# Fitting a nanobody to a YodL-like protein

The site on this YodL-like protein from Bacillus coahuilensis mixes oily side chains with lysines and acids, spread over helices, a strand and loops. A binder has to cover the greasy parts without burying a charge or polar group that it cannot pair. Here a nanobody takes on that problem one mutant at a time, each compared with the parent, the best design so far. All structures are predictions, and each effect on binding is computed from them rather than measured.

Target: MWEKVAQKTFFEYELTLYQTEQFGDKKGYQLVHRDTILGSTHDFALEVLYKMLNVQDSIPADYKGRYVSTGDIVQIDEGRKGSTFYRLEVGGWNRINRIHLR

Starting nanobody: QVQLVESGGGLVQAGGSLRLSCAASGNIFLIQDMGWYRQTPGSQRELVATIDPFTATGAGNTNYVDSVKGRFTISGDNAKNTVYLQMSSLKPEDTAVYYCNLLGYNLKKNKLEDYWGQGTQVTVSS

Predicted complex (target, then binder):
Amino acid sequence: MWEKVAQKTFFEYELTLYQTEQFGDKKGYQLVHRDTILGSTHDFALEVLYKMLNVQDSIPADYKGRYVSTGDIVQIDEGRKGSTFYRLEVGGWNRINRIHLR
Amino acid sequence: QVQLVESGGGLVQAGGSLRLSCAASGNIFLIQDMGWYRQTPGSQRELVATIDPFTATGAGNTNYVDSVKGRFTISGDNAKNTVYLQMSSLKPEDTAVYYCNLLGYNLKKNKLEDYWGQGTQVTVSS
Repeated sequence: MWEKVAQKTFFEYELTLYQTEQFGDKKGYQLVHRDTILGSTHDFALEVLYKMLNVQDSIPADYKGRYVSTGDIVQIDEGRKGSTFYRLEVGGWNRINRIHLR
Repeated sequence: QVQLVESGGGLVQAGGSLRLSCAASGNIFLIQDMGWYRQTPGSQRELVATIDPFTATGAGNTNYVDSVKGRFTISGDNAKNTVYLQMSSLKPEDTAVYYCNLLGYNLKKNKLEDYWGQGTQVTVSS
């Protein structure tokens, strides 16, 4: 039995992507996508979402949002641990206070 | 269909060195980790070294089993989906089949999947 060899814990993260109506807006965020992504870290889960929604062949057919870009916000929900919010900025995803989701 | 191609094994005298390579090919959406495991007959496959995360943006953290620390070095080339194991100061107890492992995200199934190479024999003579 070998699936236990890595001794690594993986979590189901629920990611919710928010975008404003127009690139550059500072408010008016709307939910444009939600997904459950398996991984060991927030950074990996965010990278999965980013690539899925920025590579044309992997974008879901019913996705109505823009390519994921600076200013977009992702909420990662971990159930009892609560939620963490990230905004995509130059240089990557940065943790932010939920108050910025306006 | 992800394929892992291992190379670099062989017979070496104690105190010697070998460098293992593992190149991943196929349609891989995103790699979580790569690493090396080893197995002797009658035992379970054991961790040797991992590099995680194996992302496009940089070098991951390396992890080693205690028995190889200071002697083995794992490194990766993310652009080539390739991981290396530099093995130095080899001991007879390092004799094993060495397996490459890749933990990849399967977008279609929405889950992480392990992929394994066929293994390469390393034999260290006294």

Numbering runs sequentially along each chain, not by an antibody scheme, and mutations are always in the binder.

1. Phe29Ser with Gln32Asn, both in CDR1, is predicted to be neutral. Ser29 gives up the ring's contacts with target Val48, Lys51 and Met52 but keeps the backbone hydrogen bond to Lys51. Asn32 still reaches target Ser40 and Phe44, adding a bond to the Ser40 backbone. The binder moves on the target, and gains and losses apparently cancel, so the parent stays.

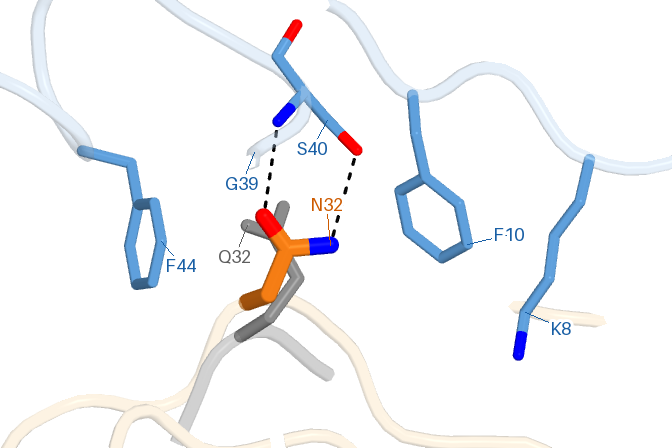
Gln32Asn near target Lys8, Ser40 and Phe44, with the old side chain gray, the new one orange and target residues blue, as in all close-ups. In every panel, a dashed line is a polar contact in that particular model; some don't hold up in repeat predictions, and the text doesn't count them.

2. Asp52His, in CDR2, comes out behind in the prediction. The aspartate forms a salt bridge with target Lys8, which a bulkier, mostly uncharged histidine is poorly suited to replace. That is only an inference, as the mutant cannot be placed reliably on the target.

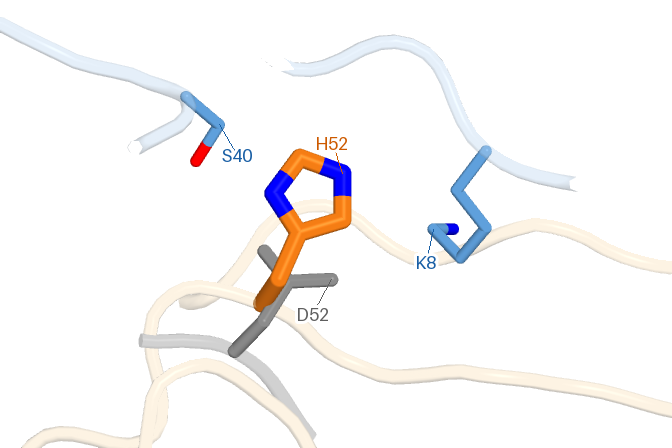
Asp52His with target Lys8 and Ser40.

3. Phe29Lys plus Asp33Asn is expected to hurt. One puts a positive charge where the ring lay against target Lys51, and the other neutralizes a CDR1 partner of target Lys8. Either could be costly, and the modelled complex is too uncertain to show the new contacts.

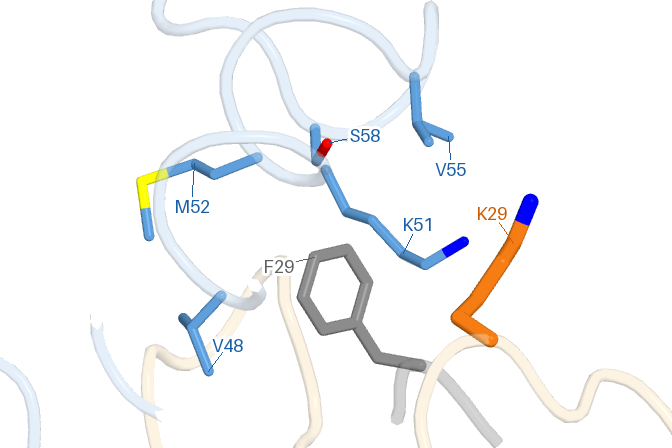
Phe29Lys with target Val48, Lys51 and Met52.

4. Thr55Met and Asn110Ser together make no clear difference in silico. In the parent, Thr55 of CDR2 rests against target Glu47, and Asn110 of CDR3 hydrogen-bonds to the backbone of target Thr36. The mutant's binding geometry is unresolved, so the tie says little about either position, and neither mutation is kept.

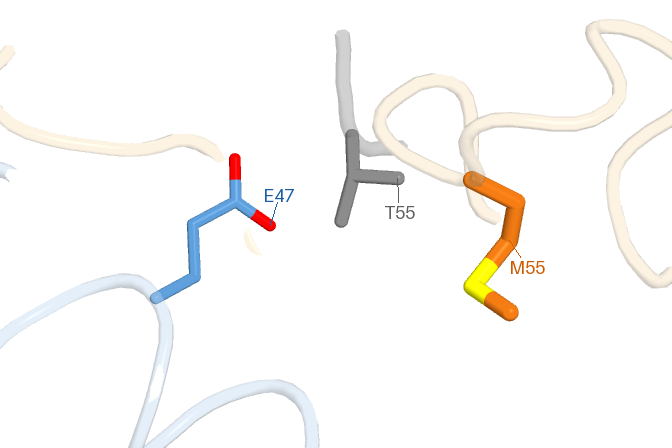
Thr55Met beside target Glu47, with the mutant laid onto the earlier design's pose.

5. With Leu30Arg and Asn110Thr, computed binding goes down. Leu30 of CDR1 covers target Phe44, Glu47 and Val48, a largely nonpolar helix face that may be awkward for arginine, while threonine may fall short of the target backbone that Asn110 reaches. No dependable structure emerges to test either idea.

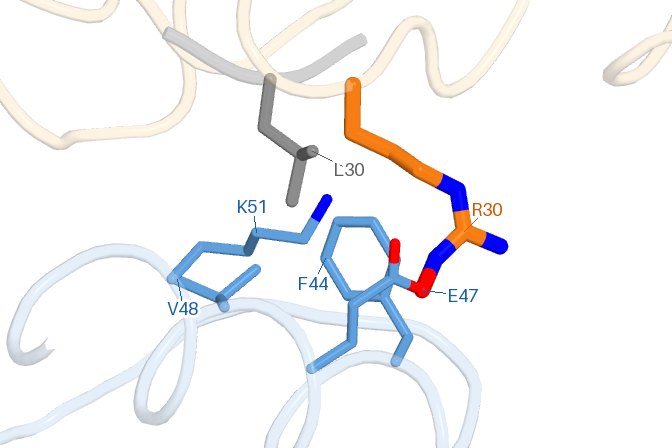
Leu30Arg with target Phe44, Glu47, Val48 and Lys51.

6. Leu103Thr with Tyr105Arg, both in CDR3, finishes level with the parent in the prediction. Thr103 stays against target Phe10 and adds a hydrogen bond to Lys4. Arg105 retains target Phe44 and Val48, presumably through its hydrocarbon stem, but loses Ile37. Binder Phe29 also lets go of target Lys51 and Met52, and the trade is not adopted.

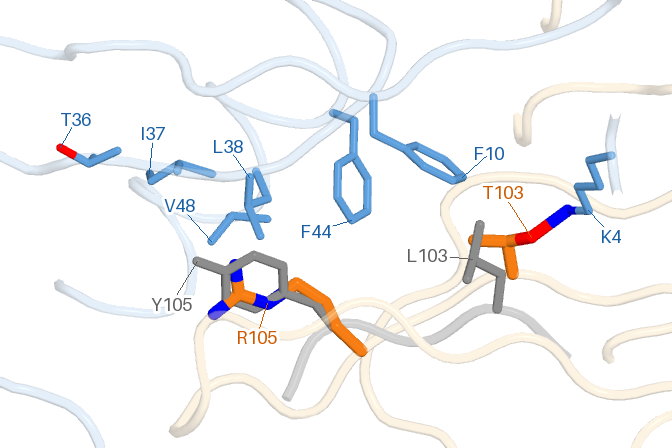
Tyr105Arg and Leu103Thr with target Lys4, Phe10, Ile37, Phe44 and Val48.

7. Gln32Ser is predicted to be beneficial and becomes the parent. Serine keeps the contact with target Phe44 while dropping glutamine's hydrogen bond to Ser40. The contacts alone do not explain the gain, though a small side chain may simply sit more easily next to that ring.

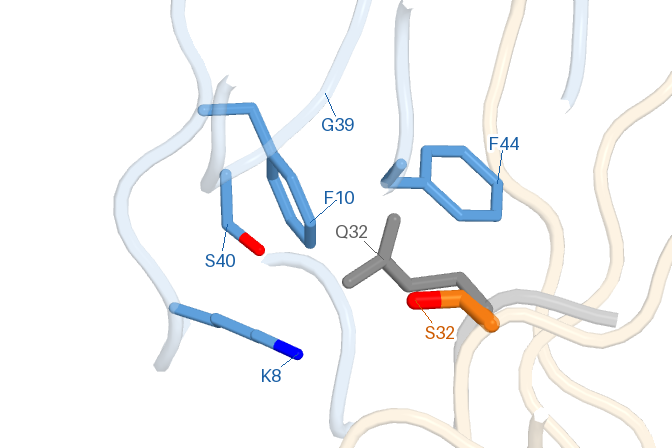
Gln32Ser with target Lys8, Ser40 and Phe44.

8. Leu112Pro, in CDR3, outperforms the parent by a wide margin in silico and is carried forward. Leucine lies against target Phe10 and Phe44, whereas proline nestles among Val5, Phe10 and Leu38. Binder Tyr105 leaves target Ile37 and gains a hydrogen bond to the Leu38 backbone. Proline is compact and restricts its own backbone, so it plausibly both fits this oily patch and steadies the loop.

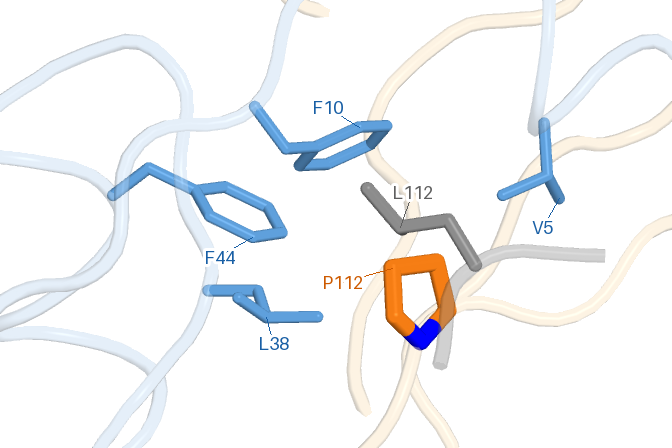
Leu112Pro with target Val5, Phe10, Leu38 and Phe44.

9. Asn110Ser, now alone, is predicted to be deleterious. In this parent the asparagine hydrogen-bonds to target Asp35 and the Thr36 backbone and touches Met52. Serine only grazes target Leu38, and binder Tyr105 loses its bond to that residue's backbone. The amide's reach seems to matter here, although the same mutation showed no net cost in mutant 4, with a second mutation and an earlier parent.

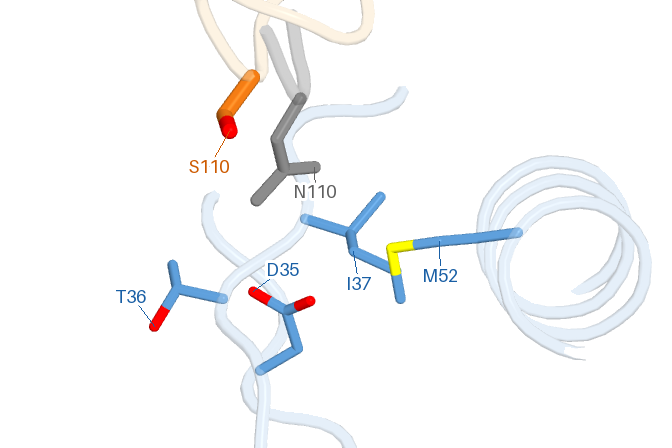
Asn110Ser with target Asp35, Thr36 and Met52.

10. Phe29Ser with Leu30Val comes out ahead in the prediction, and both pass into the parent. Ser29 loses the ring's contact with target Val55 but preserves the backbone bond to Lys51, which needs no large side chain. Val30 covers target Phe44, Glu47 and Val48 as leucine did, and adds Lys51. Smaller residues may settle better against this helix, but the credit belongs to the pair, which gains despite losing the bridge from binder Asp52 to target Lys8.

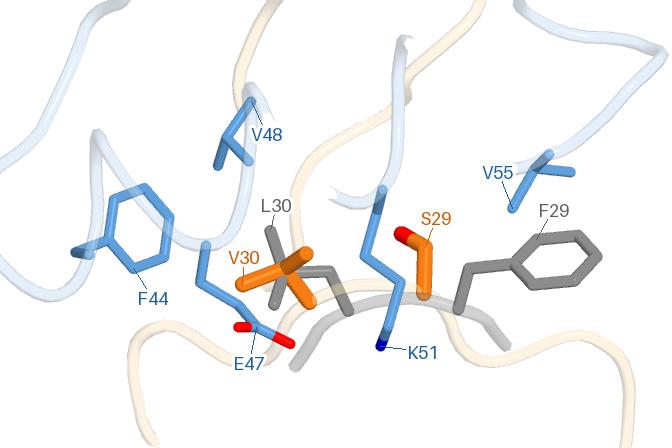
Leu30Val and Phe29Ser with target Phe44, Glu47, Val48, Lys51 and Val55.

11. Asp33Glu underperforms in silico. Aspartate forms salt bridges with target Lys4 and Lys8, while glutamate merely brushes Lys8, and binder Leu103 loses touch with Lys4 too. The charge is unchanged, so the extra methylene probably carries the carboxylate out of position.

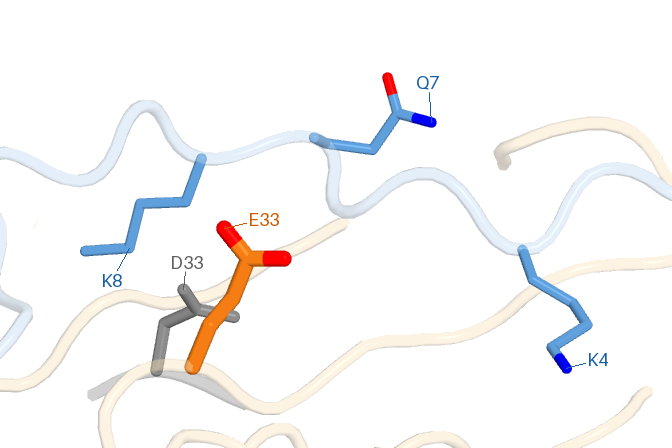
Asp33Glu with target Lys4, Gln7 and Lys8.

12. Val30Met plus Tyr105Met is expected to hurt badly. Met30 keeps target Phe44, Glu47 and Val48 but misses Lys51. Met105 remains among hydrophobic target residues, exchanging Ile37 for Phe10, yet has no hydroxyl to bond with the Leu38 backbone. That loss may contribute, but the two mutations cannot be separated, and arginine at 105 was tolerated in an earlier pairing.

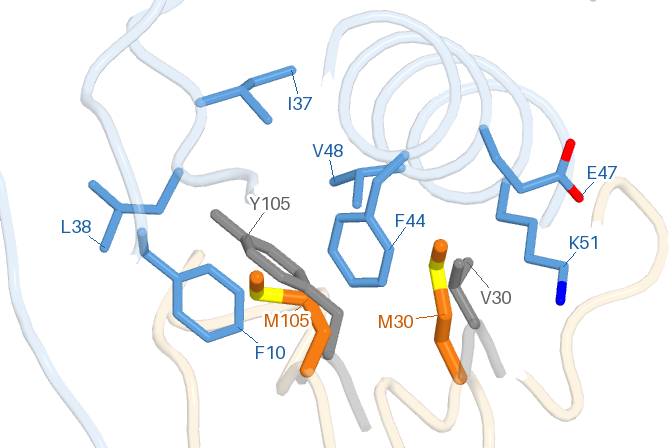
Tyr105Met and Val30Met with target Phe10, Ile37, Leu38, Phe44, Val48 and Lys51.

13. Ser32Phe lowers computed binding. Serine by now hydrogen-bonds to target Lys8 as well as touching Phe44. The ring forfeits that bond and spreads across target Lys8, Phe10, Gly39 and Phe44, while binder Leu103 loses Phe10. Crowding is a likely reason, in keeping with serine's advantage over glutamine.

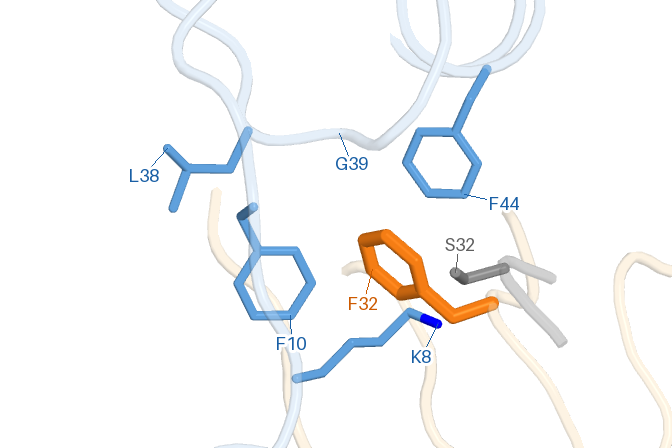
Ser32Phe with target Lys8, Phe10, Gly39 and Phe44.

14. Leu103Met falls behind the parent in the prediction. Leucine touches target Phe10 along with Lys4 and Lys8, whose long stems offer nonpolar surface. Methionine retains only Phe10, suggesting that an unbranched chain fills this space less well.

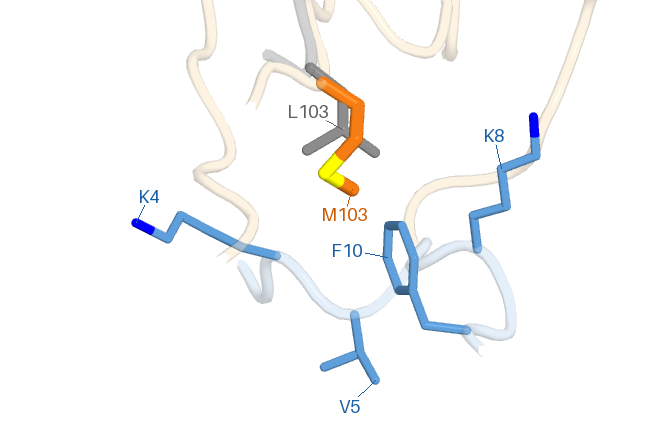
Leu103Met with target Lys4, Lys8 and Phe10.

15. Thr55Val with Gly104Val is expected to help, and the pair joins the parent. Neither old residue holds a steady contact. Afterwards binder Val55 only skims target Thr41, and Val104 in CDR3 still has no lasting partner. Elsewhere, binder Asp52 gains a hydrogen bond to target Ser40, Phe54 meets target Asp43, and Ser32 bonds to target Lys8 through backbone instead. The benefit may be indirect, through loop shape, and cannot be assigned to either valine.

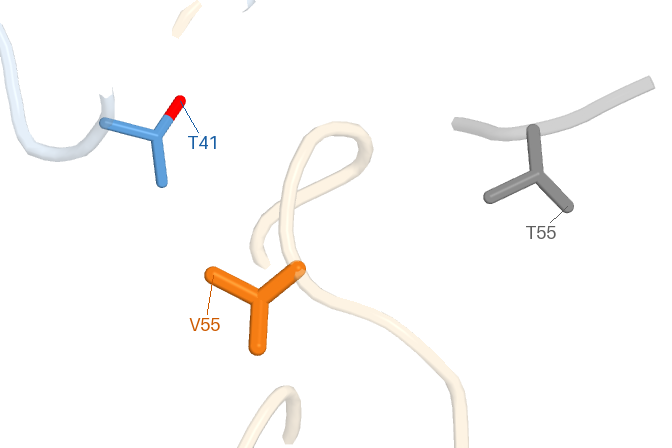
Thr55Val near target Thr41, with the old binder laid onto the new pose.

16. Thr50Val, in CDR2, sends computed binding sharply down. Both side chains make only glancing contact with target Lys4, so direct contacts do not explain it. However, hydrogen bonds from binder Ser32, Tyr37 and Asp52 to target Lys8, Lys4 and Ser40, respectively, disappear. Since valine is nearly threonine's shape, the missing hydroxyl may be what supports this polar network.

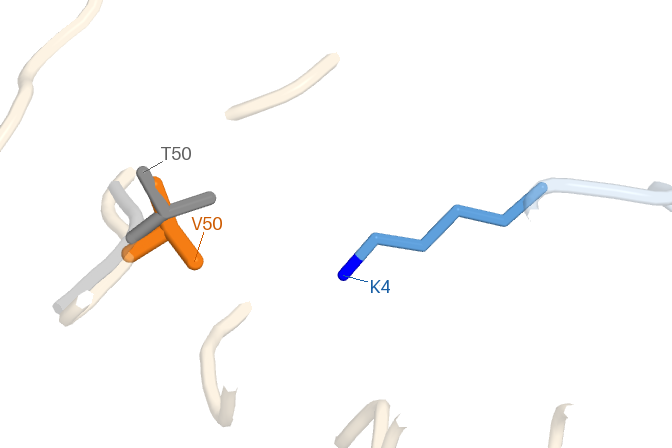
Thr50Val near target Lys4, with the old binder laid onto the new pose.

17. Phe54Tyr, also in CDR2, is predicted to be neutral. The ring stays against target Asp43 and Phe44 but leaves Glu47, and the added hydroxyl finds no hydrogen-bond partner on the target. Either aromatic seems acceptable, and the parent keeps phenylalanine.

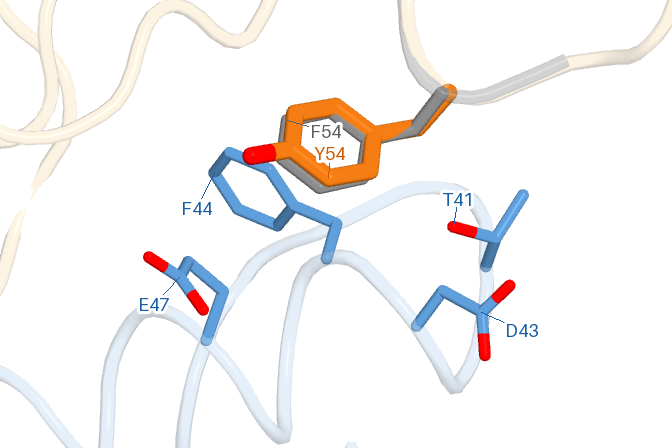
Phe54Tyr with target Asp43, Phe44 and Glu47.

18. Thr50Asp with Leu103Ile comes out far behind in the prediction. Asp50 gains a salt bridge to target Lys8, but Ile103 trades target Lys4, Val5 and Lys8 for Ala6 and Phe10. The binder repositions, losing the backbone bonds from its Ser29 and Ser32 to target Lys51 and Lys8. Whichever mutation is responsible, the new bridge does not appear to repay the disruption.

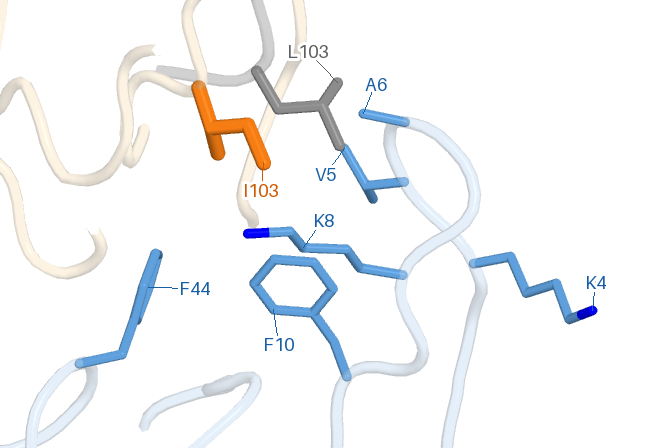
Leu103Ile with target Lys4, Val5, Ala6, Lys8 and Phe10.

19. Thr50Ser leaves computed binding about where it was, and the parent stands. Serine grazes target Lys4 just as threonine does, while binder Tyr37 loses some packing against that lysine. Set beside valine's large predicted penalty, this suggests that the hydroxyl matters more than the methyl.

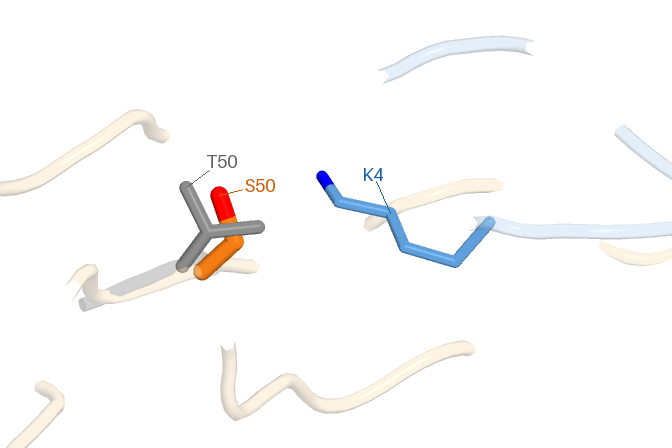
Thr50Ser near target Lys4.

The best design overall is mutant 15, carrying Phe29Ser, Leu30Val, Gln32Ser, Thr55Val, Gly104Val and Leu112Pro. It far outperforms the starting nanobody in silico, and its interface is modelled with confidence.

Final nanobody: QVQLVESGGGLVQAGGSLRLSCAASGNISVISDMGWYRQTPGSQRELVATIDPFVATGAGNTNYVDSVKGRFTISGDNAKNTVYLQMSSLKPEDTAVYYCNLLVYNLKKNKPEDYWGQGTQVTVSS

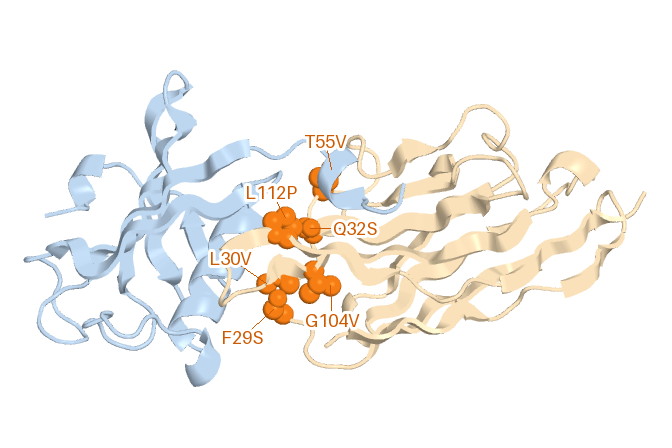
The final complex, with the target pale blue, the binder pale orange and side chains that differ from the start as orange spheres.

So what does this target want? Around its Lys4 and Lys8, the predictions favor short acids at binder positions 33 and 52, leucine at 103 against the lysine stems, and a small hydroxyl side chain at 50. Framework Tyr37 also bonds to target Lys4, and binder Asp114 to the nearby target backbone, though neither was varied.

On the target's Val5, Phe10 and Leu38 patch, they favor proline at binder position 112, the clearest single gain. Along the adjoining strand, the preferred design uses Tyr105 and Asn110 to hydrogen-bond to the target backbone. Over the target helix bearing Phe44, Val48 and Lys51, it places small residues at 29, 30 and 32 and an aromatic ring at 54. Its valines at 55 and 104 are supported only as a pair.

The predictions argue against lengthening binder Asp33, putting histidine at 52, bulking up 32, shortening Asn110, swapping Leu103 for methionine or removing the hydroxyl at 50. Across this site, they favor side chains of the proper size and reach over extra bulk or an extra salt bridge.